Designing a minibinder against YizB

The target was the putative DNA-binding protein YizB from Actinomycetes.

Target sequence: MDSDRRGQWLRGVLDICVLALLSKGESYGYQLAQALDAAGVGPIQGGTLYPVLLRLQKTGLVTAQWREGNAGPARKYYRLTDDGHAALRAGGSAWLTFVQPVNDIVTKGVTR

Starting binder sequence: NYSPIQVRGVTEDEFFFNALDGLIDEDKEITEEAPPGWNTEEELLAFAANHVGGEFADSLRSAFDRVRAQ

Predicted structure:
Amino acid sequence: MDSDRRGQWLRGVLDICVLALLSKGESYGYQLAQALDAAGVGPIQGGTLYPVLLRLQKTGLVTAQWREGNAGPARKYYRLTDDGHAALRAGGSAWLTFVQPVNDIVTKGVTR
Amino acid sequence: NYSPIQVRGVTEDEFFFNALDGLIDEDKEITEEAPPGWNTEEELLAFAANHVGGEFADSLRSAFDRVRAQ
Repeated sequence: MDSDRRGQWLRGVLDICVLALLSKGESYGYQLAQALDAAGVGPIQGGTLYPVLLRLQKTGLVTAQWREGNAGPARKYYRLTDDGHAALRAGGSAWLTFVQPVNDIVTKGVTR
Repeated sequence: NYSPIQVRGVTEDEFFFNALDGLIDEDKEITEEAPPGWNTEEELLAFAANHVGGEFADSLRSAFDRVRAQ
């Protein structure tokens, strides 16, 4: 129930969340999922996260490279391209502007 | 001969994500639309068998077994 609703919401914003996390440095899929969970957005399943990563890669917003692990297996690290940084700036700003009136409407309904 | 996938030092949850990364490398025709069933080991193995091949899927199954055994 909660995961279905969260999944519906995330389909519209998860790409911006992933770009924002990658703006802080390269990361791999599991680490991204852990970061989303720690932020309160998760838990995120692989079937939810990976279609987003594929789209970001296909559209040139991220690139990926396998890197050898010191104490574990090689991991595929994702990083923002220049276009990815620009997309975060534009899409993130648009989202932050959009969410304000949505929150205002919802708050009035919830507070009755 | 197919080399075993390395699993040392990872939990089953982390390995699942690493397996998705490997699957995407093996199947260049994967679409970005919400593909069916990448949420469980069973679904992942079925997808791998159908889109990459049985040998790769068997290697993944063996890797999951090794993760659980460590």

All structures and binding outcomes described here were predicted by computation, and none was measured.

Trial 1 put asparagine in place of the binder's Gln6, a loop residue that only grazed the target's Pro73. The mutation raised predicted affinity greatly, and the variant became the reference, the design on which further trials were built and judged. Asn6 lay against the target's Gly72 and hydrogen-bonded to its backbone, while the binder's Asn18 gained a hydrogen bond to the target's backbone at Ala74. The shorter side chain probably held its amide at a better distance from this target loop.

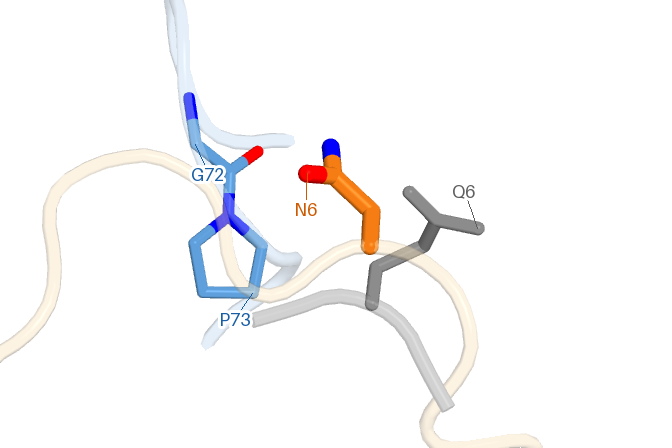
Asparagine in place of Gln6 near the target's Gly72 and Pro73, with the old side chain gray, the new one orange and target residues blue. Each close-up shows one of several predicted models, with close polar atoms joined by dashes; the text goes by what most predictions agree on, which may be fewer bonds.

Trial 2 combined aspartate in place of Glu14, threonine in place of Asn18 and isoleucine in place of Trp38. On the target, the helix residues Glu14 and Asn18 had engaged Tyr30, Ala74 and Arg75, and the loop residue Trp38 had met Gly47, Tyr50 and Leu54. With these mutations applied, binding was expected to weaken sharply. No reliable bound structure emerged, and no single mutation could be blamed.

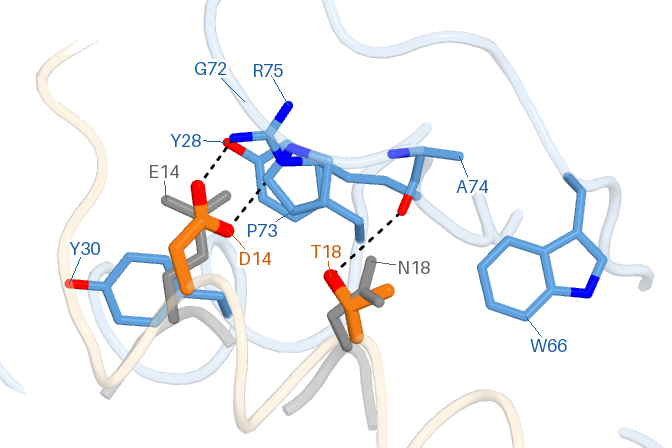
Aspartate in place of Glu14 and threonine in place of Asn18, near the target's Tyr30, Ala74 and Arg75.

Trial 3 introduced leucine in place of Tyr2, tyrosine in place of Glu12 and aspartate in place of Asn39. Tyr2 had touched the target's Trp66, Glu12 had no lasting partner, and Asn39 had hydrogen-bonded to the target's Gln45 and Gly47. Once these were in the sequence, computed affinity was much lower. Leu2 and Tyr12 made no steady contact, Asp39 lost the bond to Gln45, and the binder's Asn6 released the target's Gly72. Several losses may have contributed.

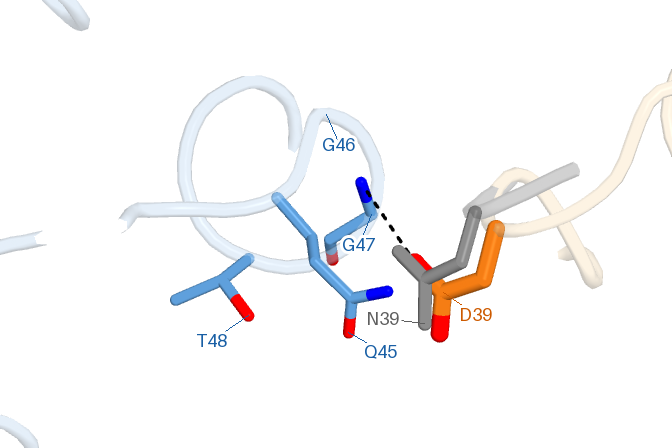
Aspartate in place of Asn39, near the target's Gln45 and Gly47.

Trial 4 put valine in place of Ile24, which rested on the target's Tyr50 and Leu54 from the binder's first helix. The variant underperformed the reference in predicted binding. Val24 reached only Leu54, suggesting that a side chain one carbon smaller left the tyrosine ring less well covered.

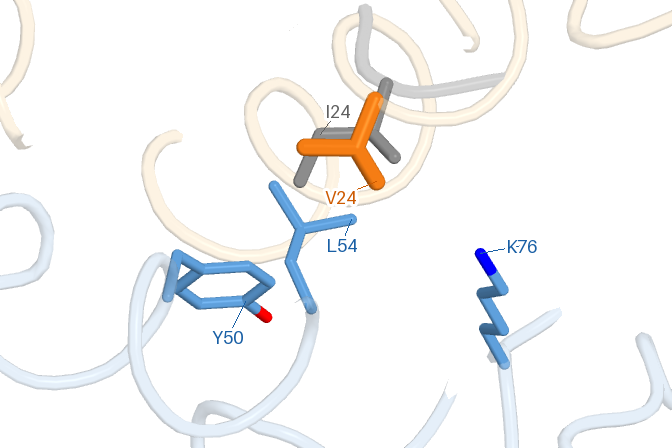
Valine in place of Ile24, near the target's Tyr50 and Leu54.

Trial 5 put glutamine in place of Asn39, the loop residue bonded to the target's Gln45 and the backbone of Gly47. This lowered predicted affinity greatly. Gln39 still touched Gln45 but made neither hydrogen bond, and the binder's Trp38 lost its hold on the target's Gly47 and Tyr50. The extra methylene probably carried the amide past its partners and disturbed the loop.

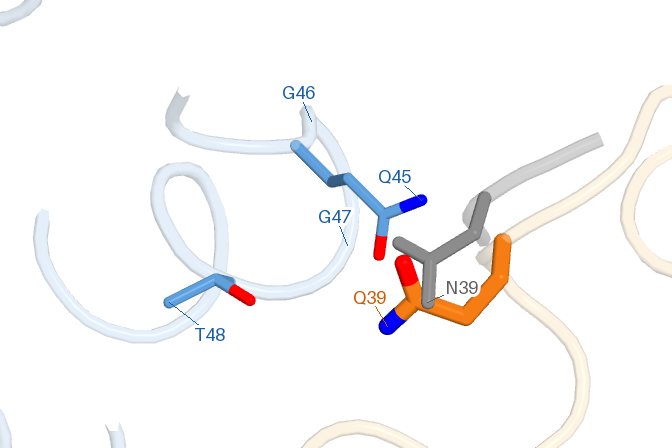
Glutamine in place of Asn39, near the target's Gln45 and Gly47.

Trial 6 combined tyrosine in place of Asn6, leucine in place of Thr11 and tryptophan in place of Ile24. On the target, Asn6 had bonded to Gly72, Thr11 had brushed Tyr30, and Ile24 had covered Tyr50 and Leu54. With these changes, binding was expected to weaken severely. The complex could not be modelled with confidence, so the contacts offered no explanation.

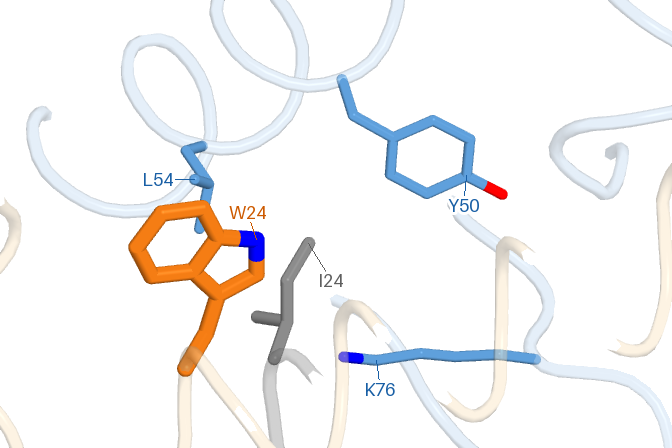
Tryptophan in place of Ile24, laid onto the reference's pose near the target's Tyr50 and Leu54.

Trial 7 introduced glutamine in place of Asn6, phenylalanine in place of Glu14 and threonine in place of Asn39. The old residues had made polar contacts with the target's Gly72, Arg75 and Gln45, respectively. With the new ones present, computed affinity was far lower, and no dependable binding position was found. Undoing the gain of trial 1 probably contributed, but the effects could not be separated.

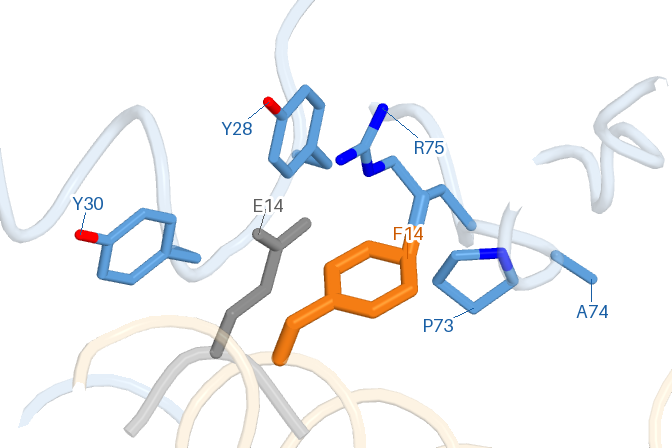
Phenylalanine in place of Glu14, near the target's Tyr28, Tyr30 and Arg75.

Trial 8 put tyrosine in place of Glu14, which lay against the target's Tyr30 and formed a salt bridge with its Arg75. The variant fell far short of the reference in predicted binding. Tyrosine apparently fitted poorly in this design, but without a trustworthy bound structure the cause remained unclear.

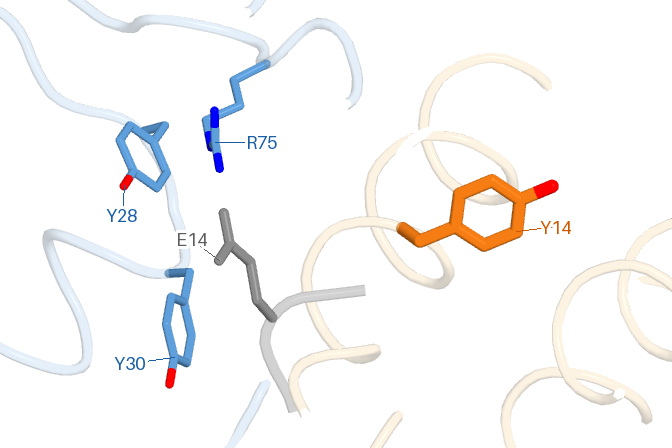
Tyrosine in place of Glu14, laid onto the reference's pose near the target's Tyr28, Tyr30 and Arg75.

Trial 9 combined isoleucine in place of Tyr2 with methionine in place of Asp13 and phenylalanine in place of Gly22, both in the first helix. Tyr2 had rested on the target's Trp66, which Gly22 scarcely reached, and Asp13 on its Tyr30. Together they left predicted affinity about unchanged. Met13 kept the Tyr30 contact, and Phe22 met Trp66 while Ile2 did not, so a gain may have offset a loss.

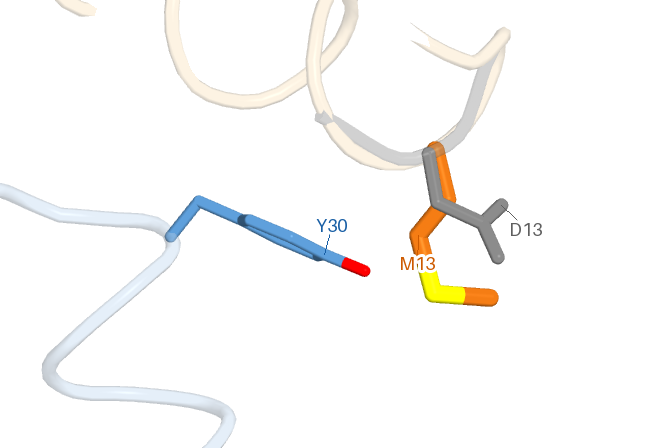
Methionine in place of Asp13, near the target's Tyr30.

Trial 10 put threonine in place of Asn18, the helix residue bonded to the target's backbone at Ala74. With this mutation alone, binding was expected to weaken. Thr18 leaned on the target's Trp66 instead, and the binder's Tyr2 and Asp25 no longer packed against that ring. Threonine's hydroxyl probably lacked the reach to replace the amide's hydrogen bond.

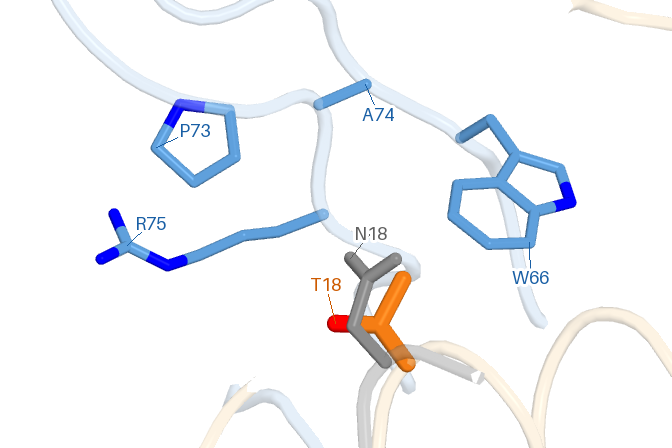
Threonine in place of Asn18, near the target's Trp66 and Ala74.

Trial 11 put arginine in place of Gly22, which lay at the very edge of contact with the target's Trp66. Once arginine was in the sequence, predicted affinity was higher, and the variant became the reference. Arg22 lay against Trp66, although the binder's Tyr2 left that ring and its Ile24 left the target's Leu54. Arginine's flat, charged tip suits an aromatic face, and replacing glycine may also have steadied the helix.

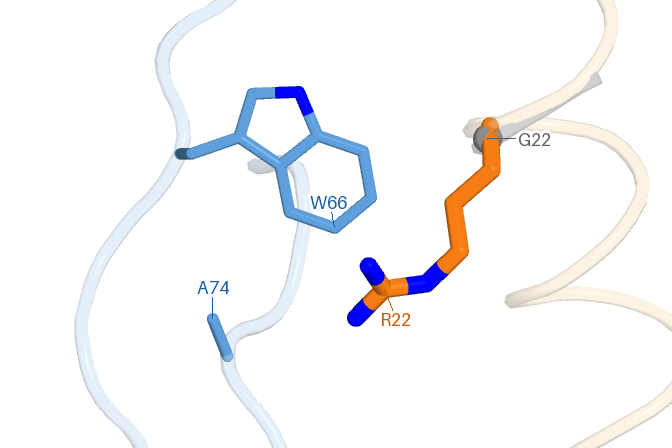
Arginine in place of Gly22, near the target's Trp66 and Ala74.

Trial 12 introduced aspartate in place of Asn6, methionine in place of Phe17 and proline in place of Asp21. On the target, Asn6 had held Gly72, Phe17 had nestled among Tyr30, Ala33, Gly46 and Tyr50, and Asp21 had hydrogen-bonded to Tyr50 and Tyr78. The variant trailed the reference widely in modelled binding and gave no reliable complex. Proline may have distorted the helix, though its effect was not isolated.

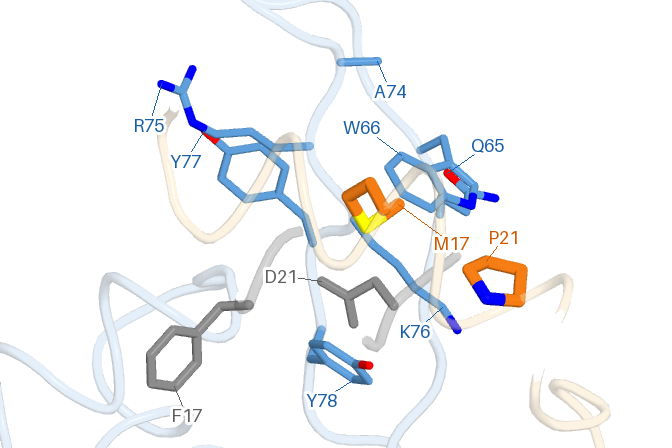
Methionine in place of Phe17 and proline in place of Asp21, laid onto the reference's pose near the target's Trp66, Lys76 and Tyr78.

Trial 13 put glutamate in place of Pro36, a loop residue without lasting target contact. This kept predicted affinity about the same, and the mutation was not retained. Glu36 found no steady partner either, which probably explained the small effect.

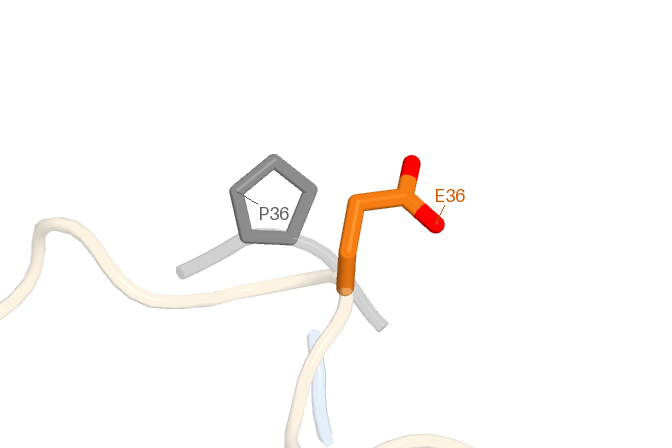
Glutamate in place of Pro36, with no target residue close enough to be drawn.

Trial 14 put isoleucine in place of Asp21, which bonded to the target's Tyr50 and Tyr78 and lay against its Trp66 and Lys76. With this mutation applied, binding was expected to weaken greatly. Ile21 still touched Trp66 and Lys76 but lost the hydrogen bonds, and the binder's Ile30 lost its target contacts. The tyrosine hydroxyls apparently needed a polar partner, which a hydrocarbon side chain could not supply.

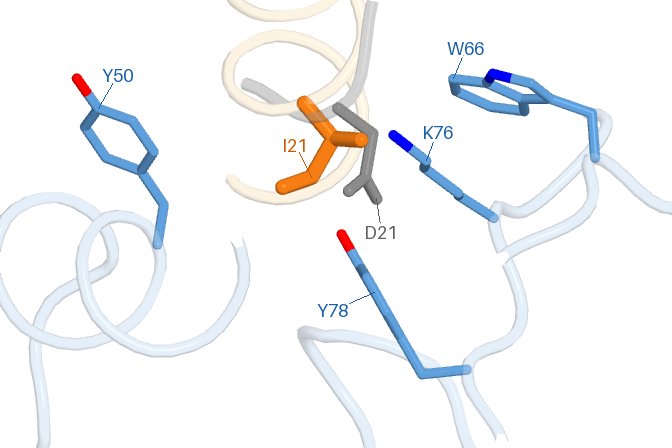
Isoleucine in place of Asp21, near the target's Tyr50, Trp66, Lys76 and Tyr78.

Trial 15 put valine in place of Ile30, a loop residue that touched the target's Leu54 and bonded through its own backbone to the target's Lys58. With valine present, computed affinity was essentially unchanged. Val30 preserved these contacts, probably because it still reached the leucine and a backbone bond depends little on side-chain length.

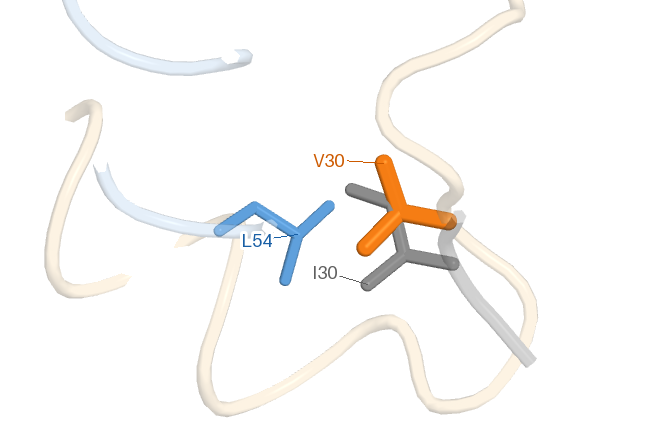
Valine in place of Ile30, near the target's Leu54.

Trial 16 put glutamate in place of Arg8, a loop residue that skimmed the target's Ala71, Gly72 and Pro73. The variant roughly matched the reference in predicted binding and was not carried forward. Glu8 formed a backbone-to-backbone hydrogen bond with Gly72, but the contacts did not explain why this brought no clear gain.

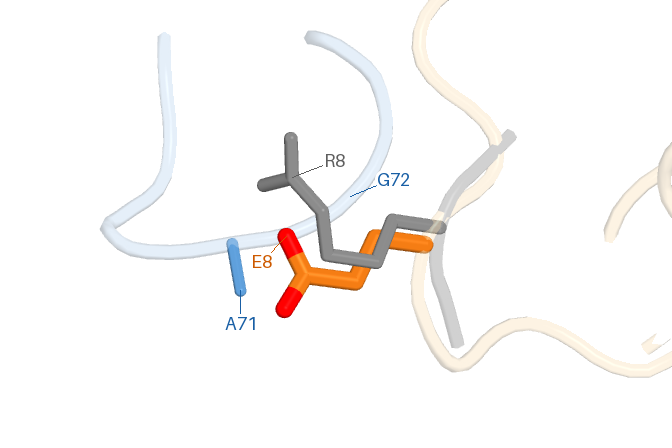
Glutamate in place of Arg8, near the target's Ala71 and Gly72.

Trial 17 combined methionine in place of Val10, leucine in place of Pro35 and glutamate in place of Pro36, all in loops. Val10 had touched the target's Pro73, while neither binder proline had a steady partner. The mutations raised predicted affinity, and all passed into the new reference. On the target, Met10 reached Pro73 and Arg75, Leu35 covered Tyr50, Pro51 and Leu54, and Glu36 formed a salt bridge with Arg11. The backbone bond to the target's Gly47 shifted from the binder's Trp38 to Gly37. Since Glu36 alone had been neutral, removing both prolines may have let the loop settle differently, but no mutation could take sole credit.

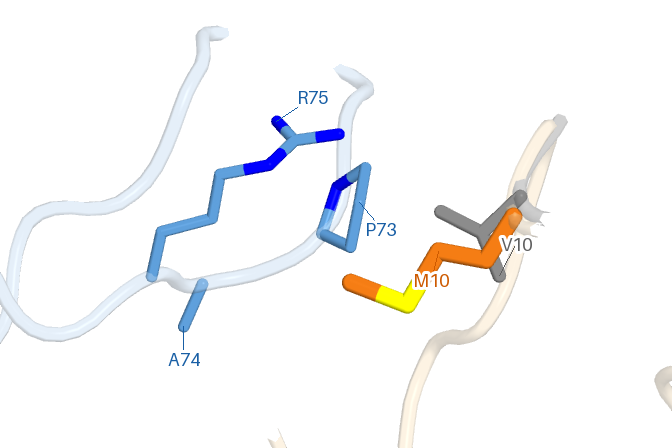
Methionine in place of Val10, near the target's Pro73 and Arg75.

Trial 18 put tryptophan in place of Glu14, still paired with the target's Arg75 and resting on its Tyr30. With this mutation applied, binding was expected to stay about the same, and the reference stood. Trp14 spread across the target's Tyr28, Tyr30, Pro73 and Arg75, while the binder's Met10 left Arg75. Broader packing may have repaid the lost salt bridge. Tyrosine had fared much worse here, but in an earlier reference, so either the ring or its surroundings could have made the difference.

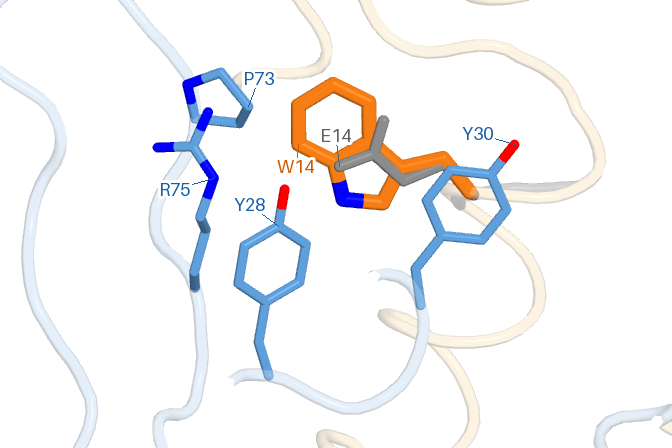
Tryptophan in place of Glu14, near the target's Tyr28, Tyr30, Pro73 and Arg75.

The best design overall came from trial 17 and carried Asn6, Met10, Arg22, Leu35 and Glu36. It was predicted to bind far better than the start, and its interface was modelled with confidence.

Final binder sequence: NYSPINVRGMTEDEFFFNALDRLIDEDKEITEEALEGWNTEEELLAFAANHVGGEFADSLRSAFDRVRAQ

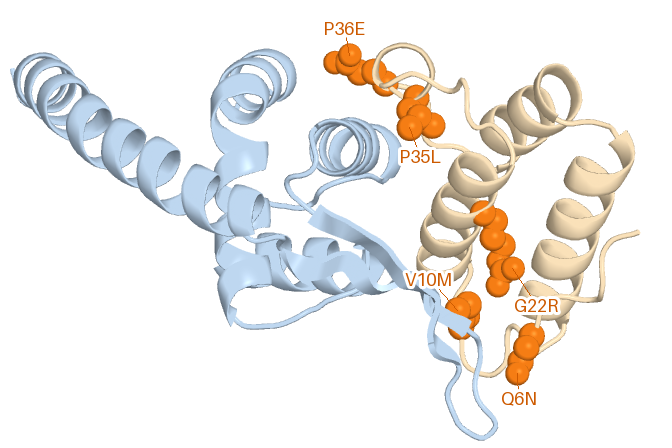
The whole final complex, with the target pale blue, the binder pale orange and side chains that differ from the start as orange spheres.

The predictions favored a binder whose first helix met the target's aromatic residues with both packing and well-placed polar groups. The binder's Phe17, Leu20 and Ile24 supplied hydrophobic cover for the target's Tyr50, while Asp21 bonded to that tyrosine and to the target's Tyr78. Along the same helix, Glu14 paired with the target's Arg75, Asn18 with its Ala74 backbone, Arg22 with its Trp66, and Asp25 with its Lys76. In the binder's loops, the predictions preferred short amides at positions 6 and 39, facing the target's Gly72 and Gln45. As a group, they also favored nonpolar side chains at positions 10 and 35 with an acid at 36, near the target's Arg11.

The predictions argued against lengthening Asn6 or Asn39 to glutamine, shortening Ile24 to valine, or placing tyrosine at 14, threonine at 18 or isoleucine at 21. They tolerated glutamate at 8, valine at 30 and, in the best design, tryptophan at 14, without rewarding any of them.